Biochemist: The target is the HTH merR-type domain-containing protein from Lachnospiraceae bacterium, and the binder is a nanobody. Residues are counted straight along each chain.
Target sequence: MESEYVSIGELVRITNCRYSTLKYYTEEGLLDFEQEEENLTRRFPRERAVGQVNEIQKLKKEGHNIAEIKDILR
Starting binder sequence: QVQLVESGGGLVQAGGSLTLSCVASGRTSDVYIMGWFRQAPGKEREFVAAILWFFGNTNYADSVKGRFTISRDDAKNTVYLQMNSLKPEETAVYYCAASRELSRDLTPGSVDYWGQGTQVTVSS

The two are predicted to dock like this:
Amino acid sequence: MESEYVSIGELVRITNCRYSTLKYYTEEGLLDFEQEEENLTRRFPRERAVGQVNEIQKLKKEGHNIAEIKDILR
Amino acid sequence: QVQLVESGGGLVQAGGSLTLSCVASGRTSDVYIMGWFRQAPGKEREFVAAILWFFGNTNYADSVKGRFTISRDDAKNTVYLQMNSLKPEETAVYYCAASRELSRDLTPGSVDYWGQGTQVTVSS
Repeated sequence: MESEYVSIGELVRITNCRYSTLKYYTEEGLLDFEQEEENLTRRFPRERAVGQVNEIQKLKKEGHNIAEIKDILR
Repeated sequence: QVQLVESGGGLVQAGGSLTLSCVASGRTSDVYIMGWFRQAPGKEREFVAAILWFFGNTNYADSVKGRFTISRDDAKNTVYLQMNSLKPEETAVYYCAASRELSRDLTPGSVDYWGQGTQVTVSS
């Protein structure tokens, strides 16, 4: 079996982050995803996406804004 | 809970190349930074390179920038250090390091797990 993928809804359940927060991270380019065709559901590599969310959330708790987080992580 | 095993060390002529590998095992889901330090005889352990595991961003000591490359293979839980144009003063024990802290800097104090080290000897 290749790498397990999850939807954004599954990611909400795994990370306990709100959908709107995960959507924002995705739009800001902070979460990796695959999308085979325009308008198809985005697929997130499970382990990578969970790790990315956890890392972003920890930097937010340390007081970094999104611009600073992007500079640190990207 | 995390074990780090280095390999690839050895003897190389000045100007030569080596690739070090470090395989991580155990509970690795909260390891956010991996990297390399080195320690020459009589000196303090010094930072060489680091990689953010989930984002892939890299950082290097100035002394190795442009000659060393850190990379990862997340399918194998392995980090690599490609060392090119090696100098005799880079003779040291090289240690794989991992941290659960999301600090921007990887320092000896922020490292949670160390490997046992692999000897790199660069002869003139």
All the structures and binding outcomes we discuss are computed by a structure prediction model; no assay has measured any of them. First, evaluate the effect of two CDR2 mutations made together, L to I at position 52 and F to Q at position 54, on the binder's predicted affinity for the target. In the starting design, L52 packs against the target's L73, while F54 lies on the target's G51 and its backbone hydrogen-bonds to the target's Q52.

Structural biologist: Predicted affinity decreases, by a large margin, so the starting design remains the working design. The model finds no pose it trusts for this candidate, so there are no new contacts to read. One plausible reason is that glutamine swaps an aromatic ring for a polar chain at 54, but the pair can't be separated here.

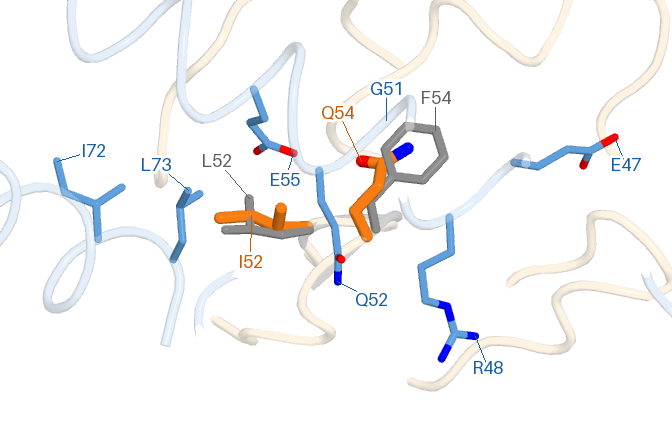
Close-up of F54Q and L52I, with the old side chains in gray, the new ones in orange and the target's residues, including G51, Q52 and L73, in blue. In every panel, a dashed line is a polar contact in that particular model; the description keeps to bonds found in a majority of the models.

Biochemist: What's the predicted binding outcome of F to I at position 55, also in CDR2? In the working design, F55 reaches the target's L30, Q52, E55, I56, L73 and R74.

Structural biologist: A reduction, and a large one. The working design stands. Again the model can't place the candidate with confidence. Isoleucine is still hydrophobic, so greasiness alone isn't the issue; it is probably the loss of a large, flat ring for a smaller side chain branched close to the backbone.

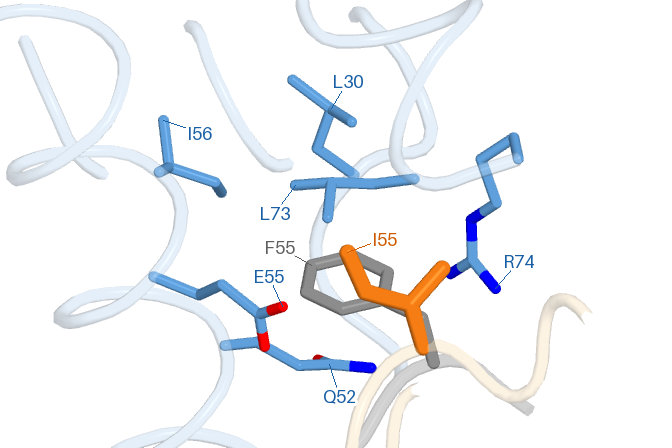
Close-up of F55I with the target's L30, Q52, E55, I56, L73 and R74.

Biochemist: If F to L at position 55 and R to T at position 104 both went into the binder, would the predicted complex with the target be more or less stable? F55 has the broad contacts I just listed, and R104, in CDR3, packs on the target's I72.

Structural biologist: About equally stable, by the prediction, so the working design isn't replaced. L55 still packs on the target's L30, Q52, E55 and I56, and its backbone gains a hydrogen bond to E55, but it no longer reaches L73 or R74. T104 has no lasting contact with the target. Elsewhere, the binder's Y32 now touches the target's K58, and F54 packs on Q52 and hydrogen-bonds to E55 through its backbone. Leucine's flexible hydrophobic chain may cover enough of the same surface, with those gains offsetting the losses.

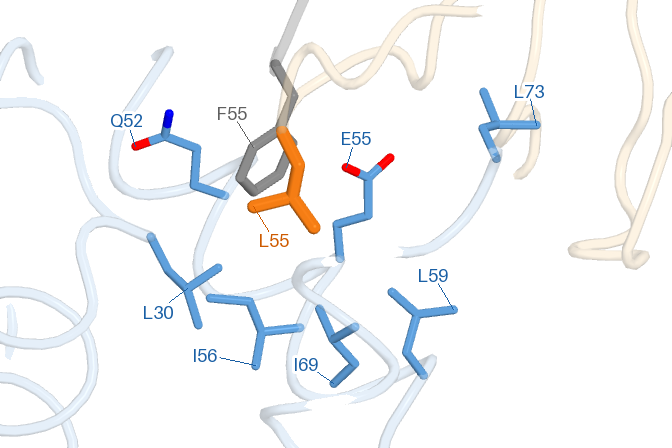
Close-up of F55L with the target's L30, Q52, E55, I56, L59, I69 and L73.

Biochemist: Is the candidate with L to I at position 52 and N to S at position 57 worth pursuing for binding? L52 packs on the target's L73, and N57, also in CDR2, only grazes the target's L73 and R74.

Structural biologist: Not for binding; the prediction is essentially unchanged, and the working design stays. I52 keeps the packing on L73. The side chain of S57 hydrogen-bonds to the backbone of L73, and the residue packs on R74. The binder's F54 shifts its backbone hydrogen bond from the target's Q52 to E55 while packing on Q52, and Y32 picks up K58. Isoleucine and leucine are similar in size and greasiness, which probably explains why that contact survives.

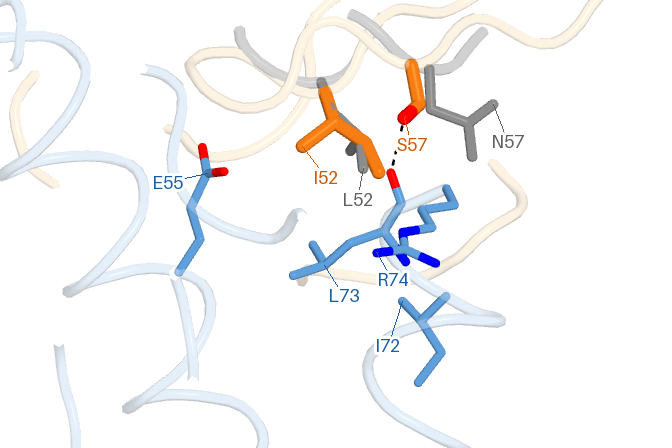
Close-up of N57S and L52I with the target's E55, I72, L73 and R74.

Biochemist: Evaluate the effect of two lysines, F to K at position 55 and L to K at position 102, on predicted affinity. F55 covers the target's L30, Q52, E55, I56, L73 and R74. L102, in CDR3, packs on the target's E55 and K58.

Structural biologist: Predicted affinity decreases sharply, and the working design is kept. No reliable pose emerges. The target's E55 might welcome a positive charge, but K58 and R74 are also close by, and like charges repel. That is a likely cost of the pair, though not one we can assign to either lysine.

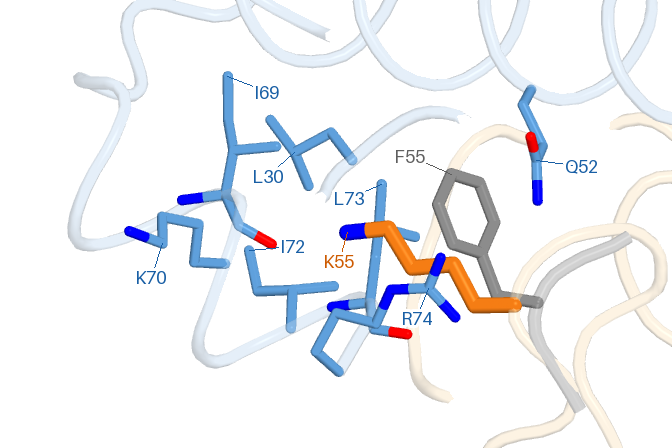
Close-up of F55K with the target's L30, Q52, I69, K70, I72, L73 and R74.

Biochemist: What's the predicted binding outcome of L to S at position 102 with S to N at position 103? L102 packs on the target's E55 and K58, while its CDR3 neighbor S103 makes no steady contact.

Structural biologist: An improvement, and a large one, so this candidate becomes the working design. S102 hydrogen-bonds to the target's E55 and packs on E55 and L59. N103 makes only slight contact with I72. The binder's Y32 now also packs on K58, and F54 on R48 and Q52. A small polar residue probably suits the charged E55 better than leucine does, but the two mutations arrived together, so the gain belongs to the pair.

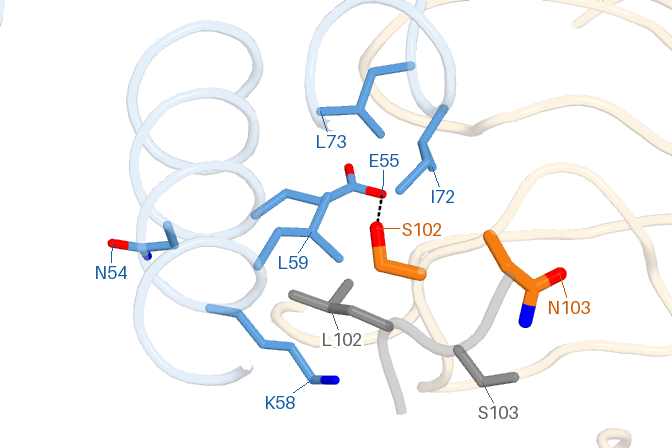
Close-up of L102S and S103N with the target's N54, E55, K58, L59, I72 and L73.

Biochemist: Building on that, if Y to W at position 32 went into the binder, would the predicted complex be more or less stable? Y32, in CDR1, packs on the target's E55 and K58.

Structural biologist: Much less stable, as modelled. The working design keeps its tyrosine. The model offers no dependable placement for W32. Tryptophan is aromatic too, so its extra bulk is the likelier problem.

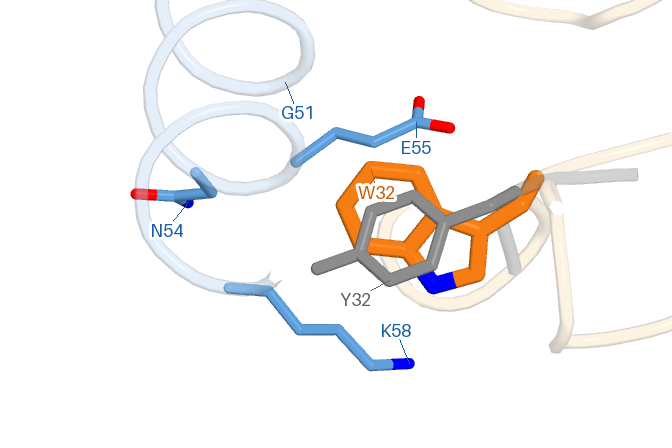
Close-up of Y32W with the target's G51, N54, E55 and K58.

Biochemist: Is the candidate with N to D at position 57 and R to P at position 100 worth pursuing? In the working design, N57's side chain hydrogen-bonds to the backbone of the target's L73 and R74, and the residue packs on R74. R100, in CDR3, makes only a glancing contact with the target's K58.

Structural biologist: No, it is predicted to bind far worse, and the working design carries on. The pose is too uncertain to interpret. Aspartate's negative charge might have been expected to suit R74, and proline could stiffen the CDR3 loop, but the contacts don't tell us which mutation does the harm.

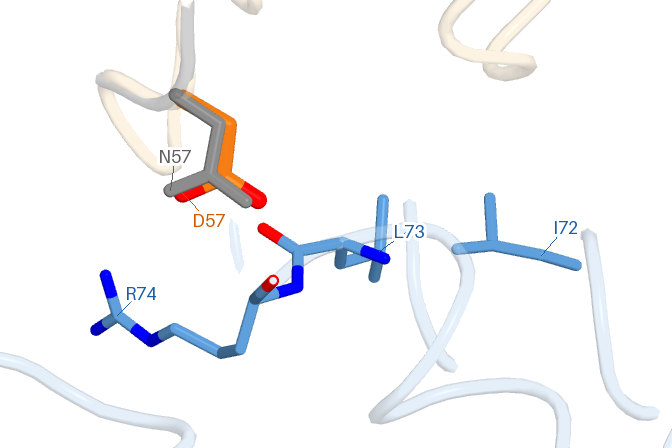
Close-up of N57D with the target's I72, L73 and R74.

Biochemist: Evaluate the effect of S to Y at position 102 on predicted affinity. S102 hydrogen-bonds to the target's E55 and packs on E55 and L59.

Structural biologist: Predicted affinity decreases by a wide margin, so S102 stays in the working design. Here there are contacts to compare: Y102 packs on the target's E55 and K58, but the hydrogen bond to E55 and the contact with L59 are gone. Tyrosine is polar at its tip but far bulkier than serine, which probably costs it that close fit. This is a single mutation, so the loss is its own.

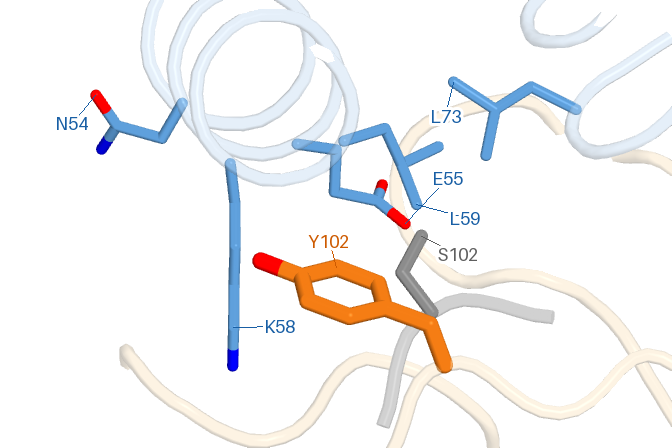
Close-up of S102Y with the target's N54, E55, K58, L59 and L73.

Biochemist: What's the predicted binding outcome of F to L at position 54 with S to G at position 102? F54 packs on the target's R48, G51 and Q52, with a backbone hydrogen bond to Q52. S102 has the E55 and L59 contacts just described.

Structural biologist: A reduction, again large, and the working design is unchanged. The model gives no trustworthy pose. Leucine lacks the aromatic ring, and glycine has no side chain to hydrogen-bond with E55. Either loss could matter, and this pair can't divide the blame.

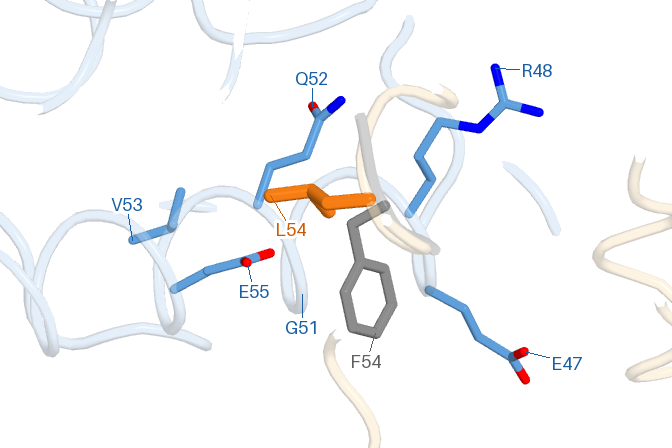
Close-up of F54L with the target's E47, R48, G51, Q52, V53 and E55.

Biochemist: If Y to L at position 32 and R to T at position 104 went in together, would the predicted complex be more or less stable? Y32 packs on the target's E55 and K58, and R104 on the target's I72.

Structural biologist: Far less stable, by the prediction; both original residues stay. The candidate's pose is unresolved. R to T at position 104 was tolerated alongside F to L at position 55 in the starting design, so suspicion leans toward the loss of tyrosine's ring at 32. The background has changed since then, however, so that remains a guess.

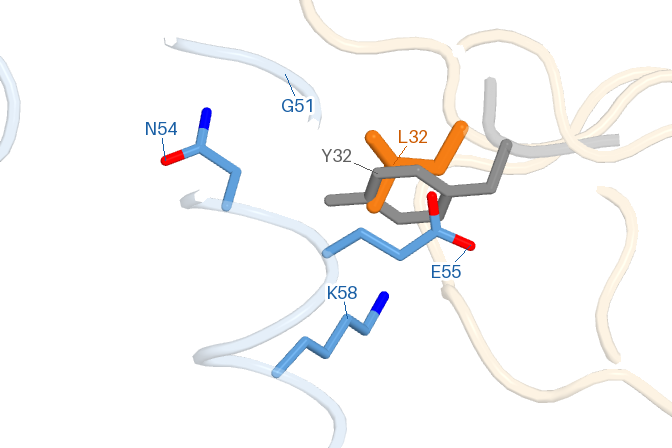
Close-up of Y32L with the target's G51, N54, E55 and K58.

Biochemist: Is the candidate with L to V at position 52 and N to T at position 57 worth pursuing? L52 packs on the target's L73. N57's side chain hydrogen-bonds to the backbone of L73 and R74, and the residue packs on R74.

Structural biologist: No, it is predicted to bind much worse, so the working design holds. There is no settled pose to examine. Valine is shorter than leucine, which may weaken the reach to L73, but threonine can still hydrogen-bond. The contacts don't explain the size of the drop.

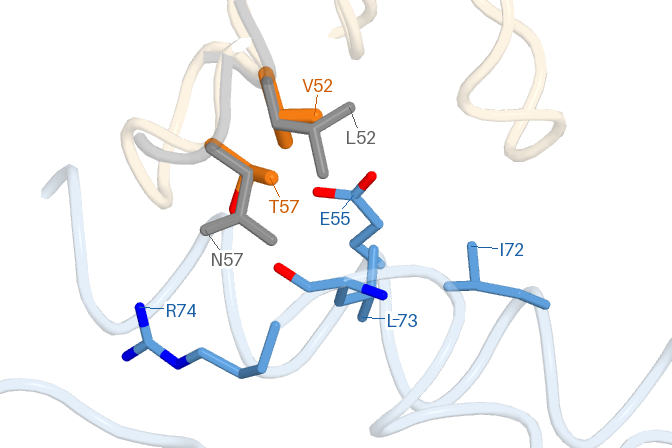
Close-up of N57T and L52V with the target's E55, I72, L73 and R74.

Biochemist: Evaluate the effect of F to S at position 55 and N to L at position 57 on predicted affinity. F55 packs on the target's L30, Q52, E55, I56, L73 and R74, and its backbone hydrogen-bonds to R74. N57 has the L73 and R74 contacts we just covered.

Structural biologist: Predicted affinity decreases greatly, and the working design remains. The model can't commit to a pose. The pair seems to put the wrong polarity in both places: serine is small and polar where a large hydrophobic residue sat, and leucine's side chain can't hydrogen-bond as asparagine's does. Their separate shares are unknown.

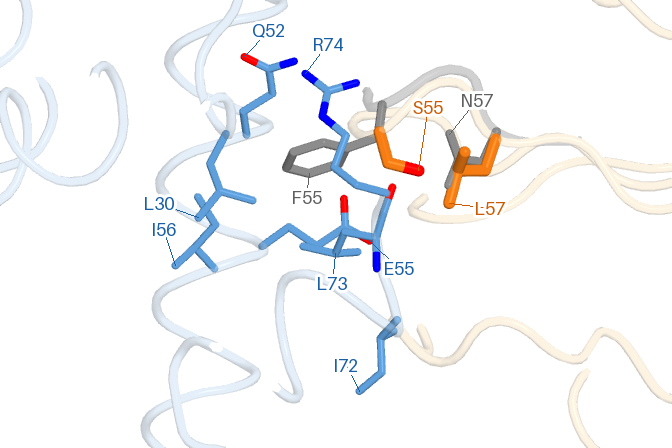
Close-up of F55S and N57L with the target's L30, Q52, E55, I56, I72, L73 and R74.

Biochemist: What's the predicted binding outcome of F to Y at position 55 alone? The phenylalanine's contacts are the same as in the previous question.

Structural biologist: A reduction, and a large one for a single added hydroxyl. F55 stays in the working design. The pose is not one to rely on. Since the ring is retained, the likely trouble is a polar group placed among hydrophobic neighbors such as the target's L30, I56 and L73.

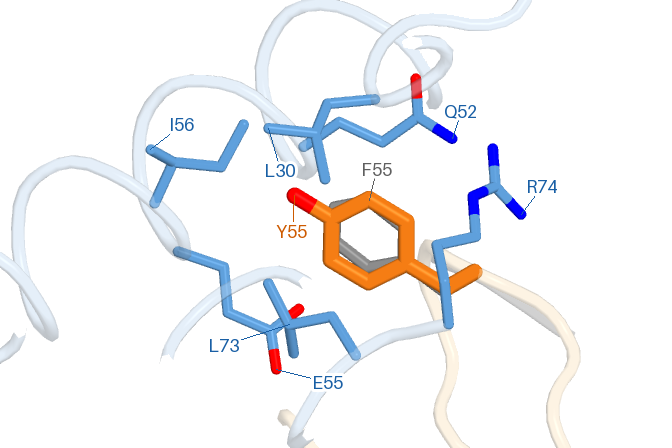
Close-up of F55Y with the target's L30, Q52, E55, I56, L73 and R74.

Biochemist: If L to V at position 52 and F to L at position 54 both went in, would the predicted complex be more or less stable? L52 packs on the target's L73. F54 packs on R48, G51 and Q52, with its backbone hydrogen bond to Q52.

Structural biologist: Much less stable, according to the model, so the working design is retained. Once more, no credible pose comes back. Both replacements are hydrophobic but smaller, and position 54 loses its ring, so reduced packing is a fair inference for the pair.

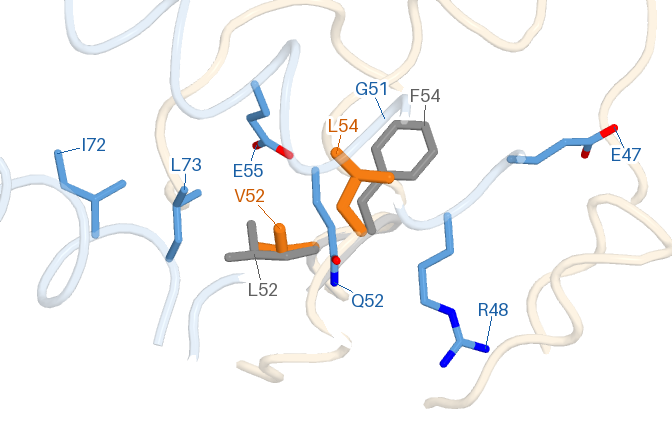
Close-up of F54L and L52V with the target's E47, R48, G51, Q52, E55, I72 and L73.

Biochemist: Is the candidate with F to Y at position 54 worth pursuing? The phenylalanine's contacts are those I just gave.

Structural biologist: Yes, it is predicted to bind better, a plain gain, and it becomes the working design. Y54 keeps the same packing on the target's R48, G51 and Q52 and the same backbone hydrogen bond to Q52. Tyrosine retains the ring and adds a polar hydroxyl, which may suit this more polar patch, but the listed contacts don't show where the gain comes from.

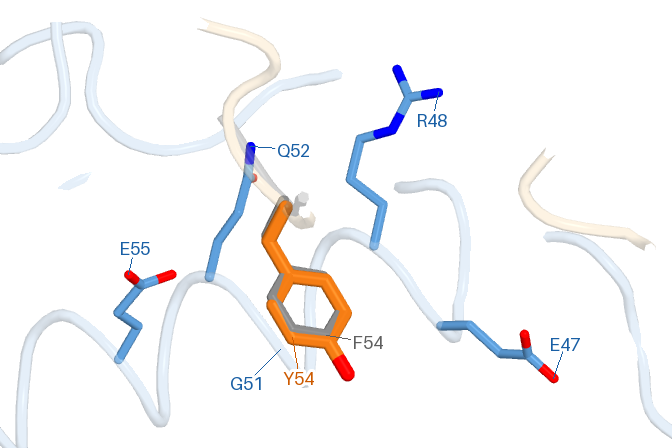
Close-up of F54Y with the target's E47, R48, G51, Q52 and E55.

Biochemist: So which design is best overall, and how does it differ from the start?

Structural biologist: It is the working design we have just reached, carrying F to Y at position 54, L to S at 102 and S to N at 103. It is predicted to bind far better than the starting design, though the model is only moderately confident in its interface.
Final binder sequence: QVQLVESGGGLVQAGGSLTLSCVASGRTSDVYIMGWFRQAPGKEREFVAAILWYFGNTNYADSVKGRFTISRDDAKNTVYLQMNSLKPEETAVYYCAASRESNRDLTPGSVDYWGQGTQVTVSS

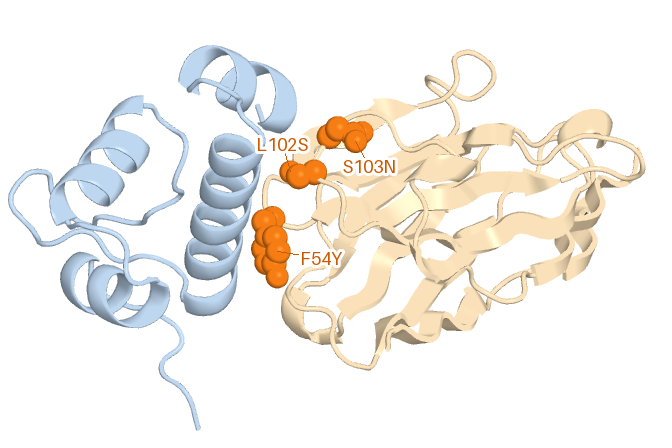
The whole final complex, with the target in pale blue, the binder in pale orange and the side chains that differ from the start as orange spheres.

Biochemist: What, then, does this target want from a binder?

Structural biologist: The predictions favor a CDR2 that brings hydrophobic and aromatic side chains to the target, with small polar contacts around them. Position 55 is the most demanding: phenylalanine suits the surface from L30 to R74, while isoleucine and tyrosine each fail alone. Leucine passed only alongside the change at 104, and lysine and serine failed in pairs. Position 54 favors an aromatic residue, tyrosine over phenylalanine; glutamine and leucine appeared only in losing pairs.

At position 52, leucine or isoleucine can pack on L73, whereas valine is doubtful, having been tried only in company. Position 57 favors a side chain that hydrogen-bonds to the target's backbone near L73 and R74. Asparagine does so, and serine was tolerated; aspartate, threonine and leucine all sat in losing pairs, so none is condemned on its own.

In CDR3, position 102 favors a small polar serine beside E55. Tyrosine there is clearly disfavored, and lysine and glycine are suspect. The asparagine at 103 came with that serine, so its own value is unknown. In CDR1, keep tyrosine at 32: tryptophan fails alone, and leucine failed in a pair. R104 packs on I72, but how much it matters is unsettled.

Two framework residues were never varied. The binder's D74 forms a salt bridge with the target's R48, which seems worth keeping, while the binder's R72 places a like charge near that same arginine. In general, the predictions advise against adding positive charge near R48, K58 and R74, or polar groups where F55 sits.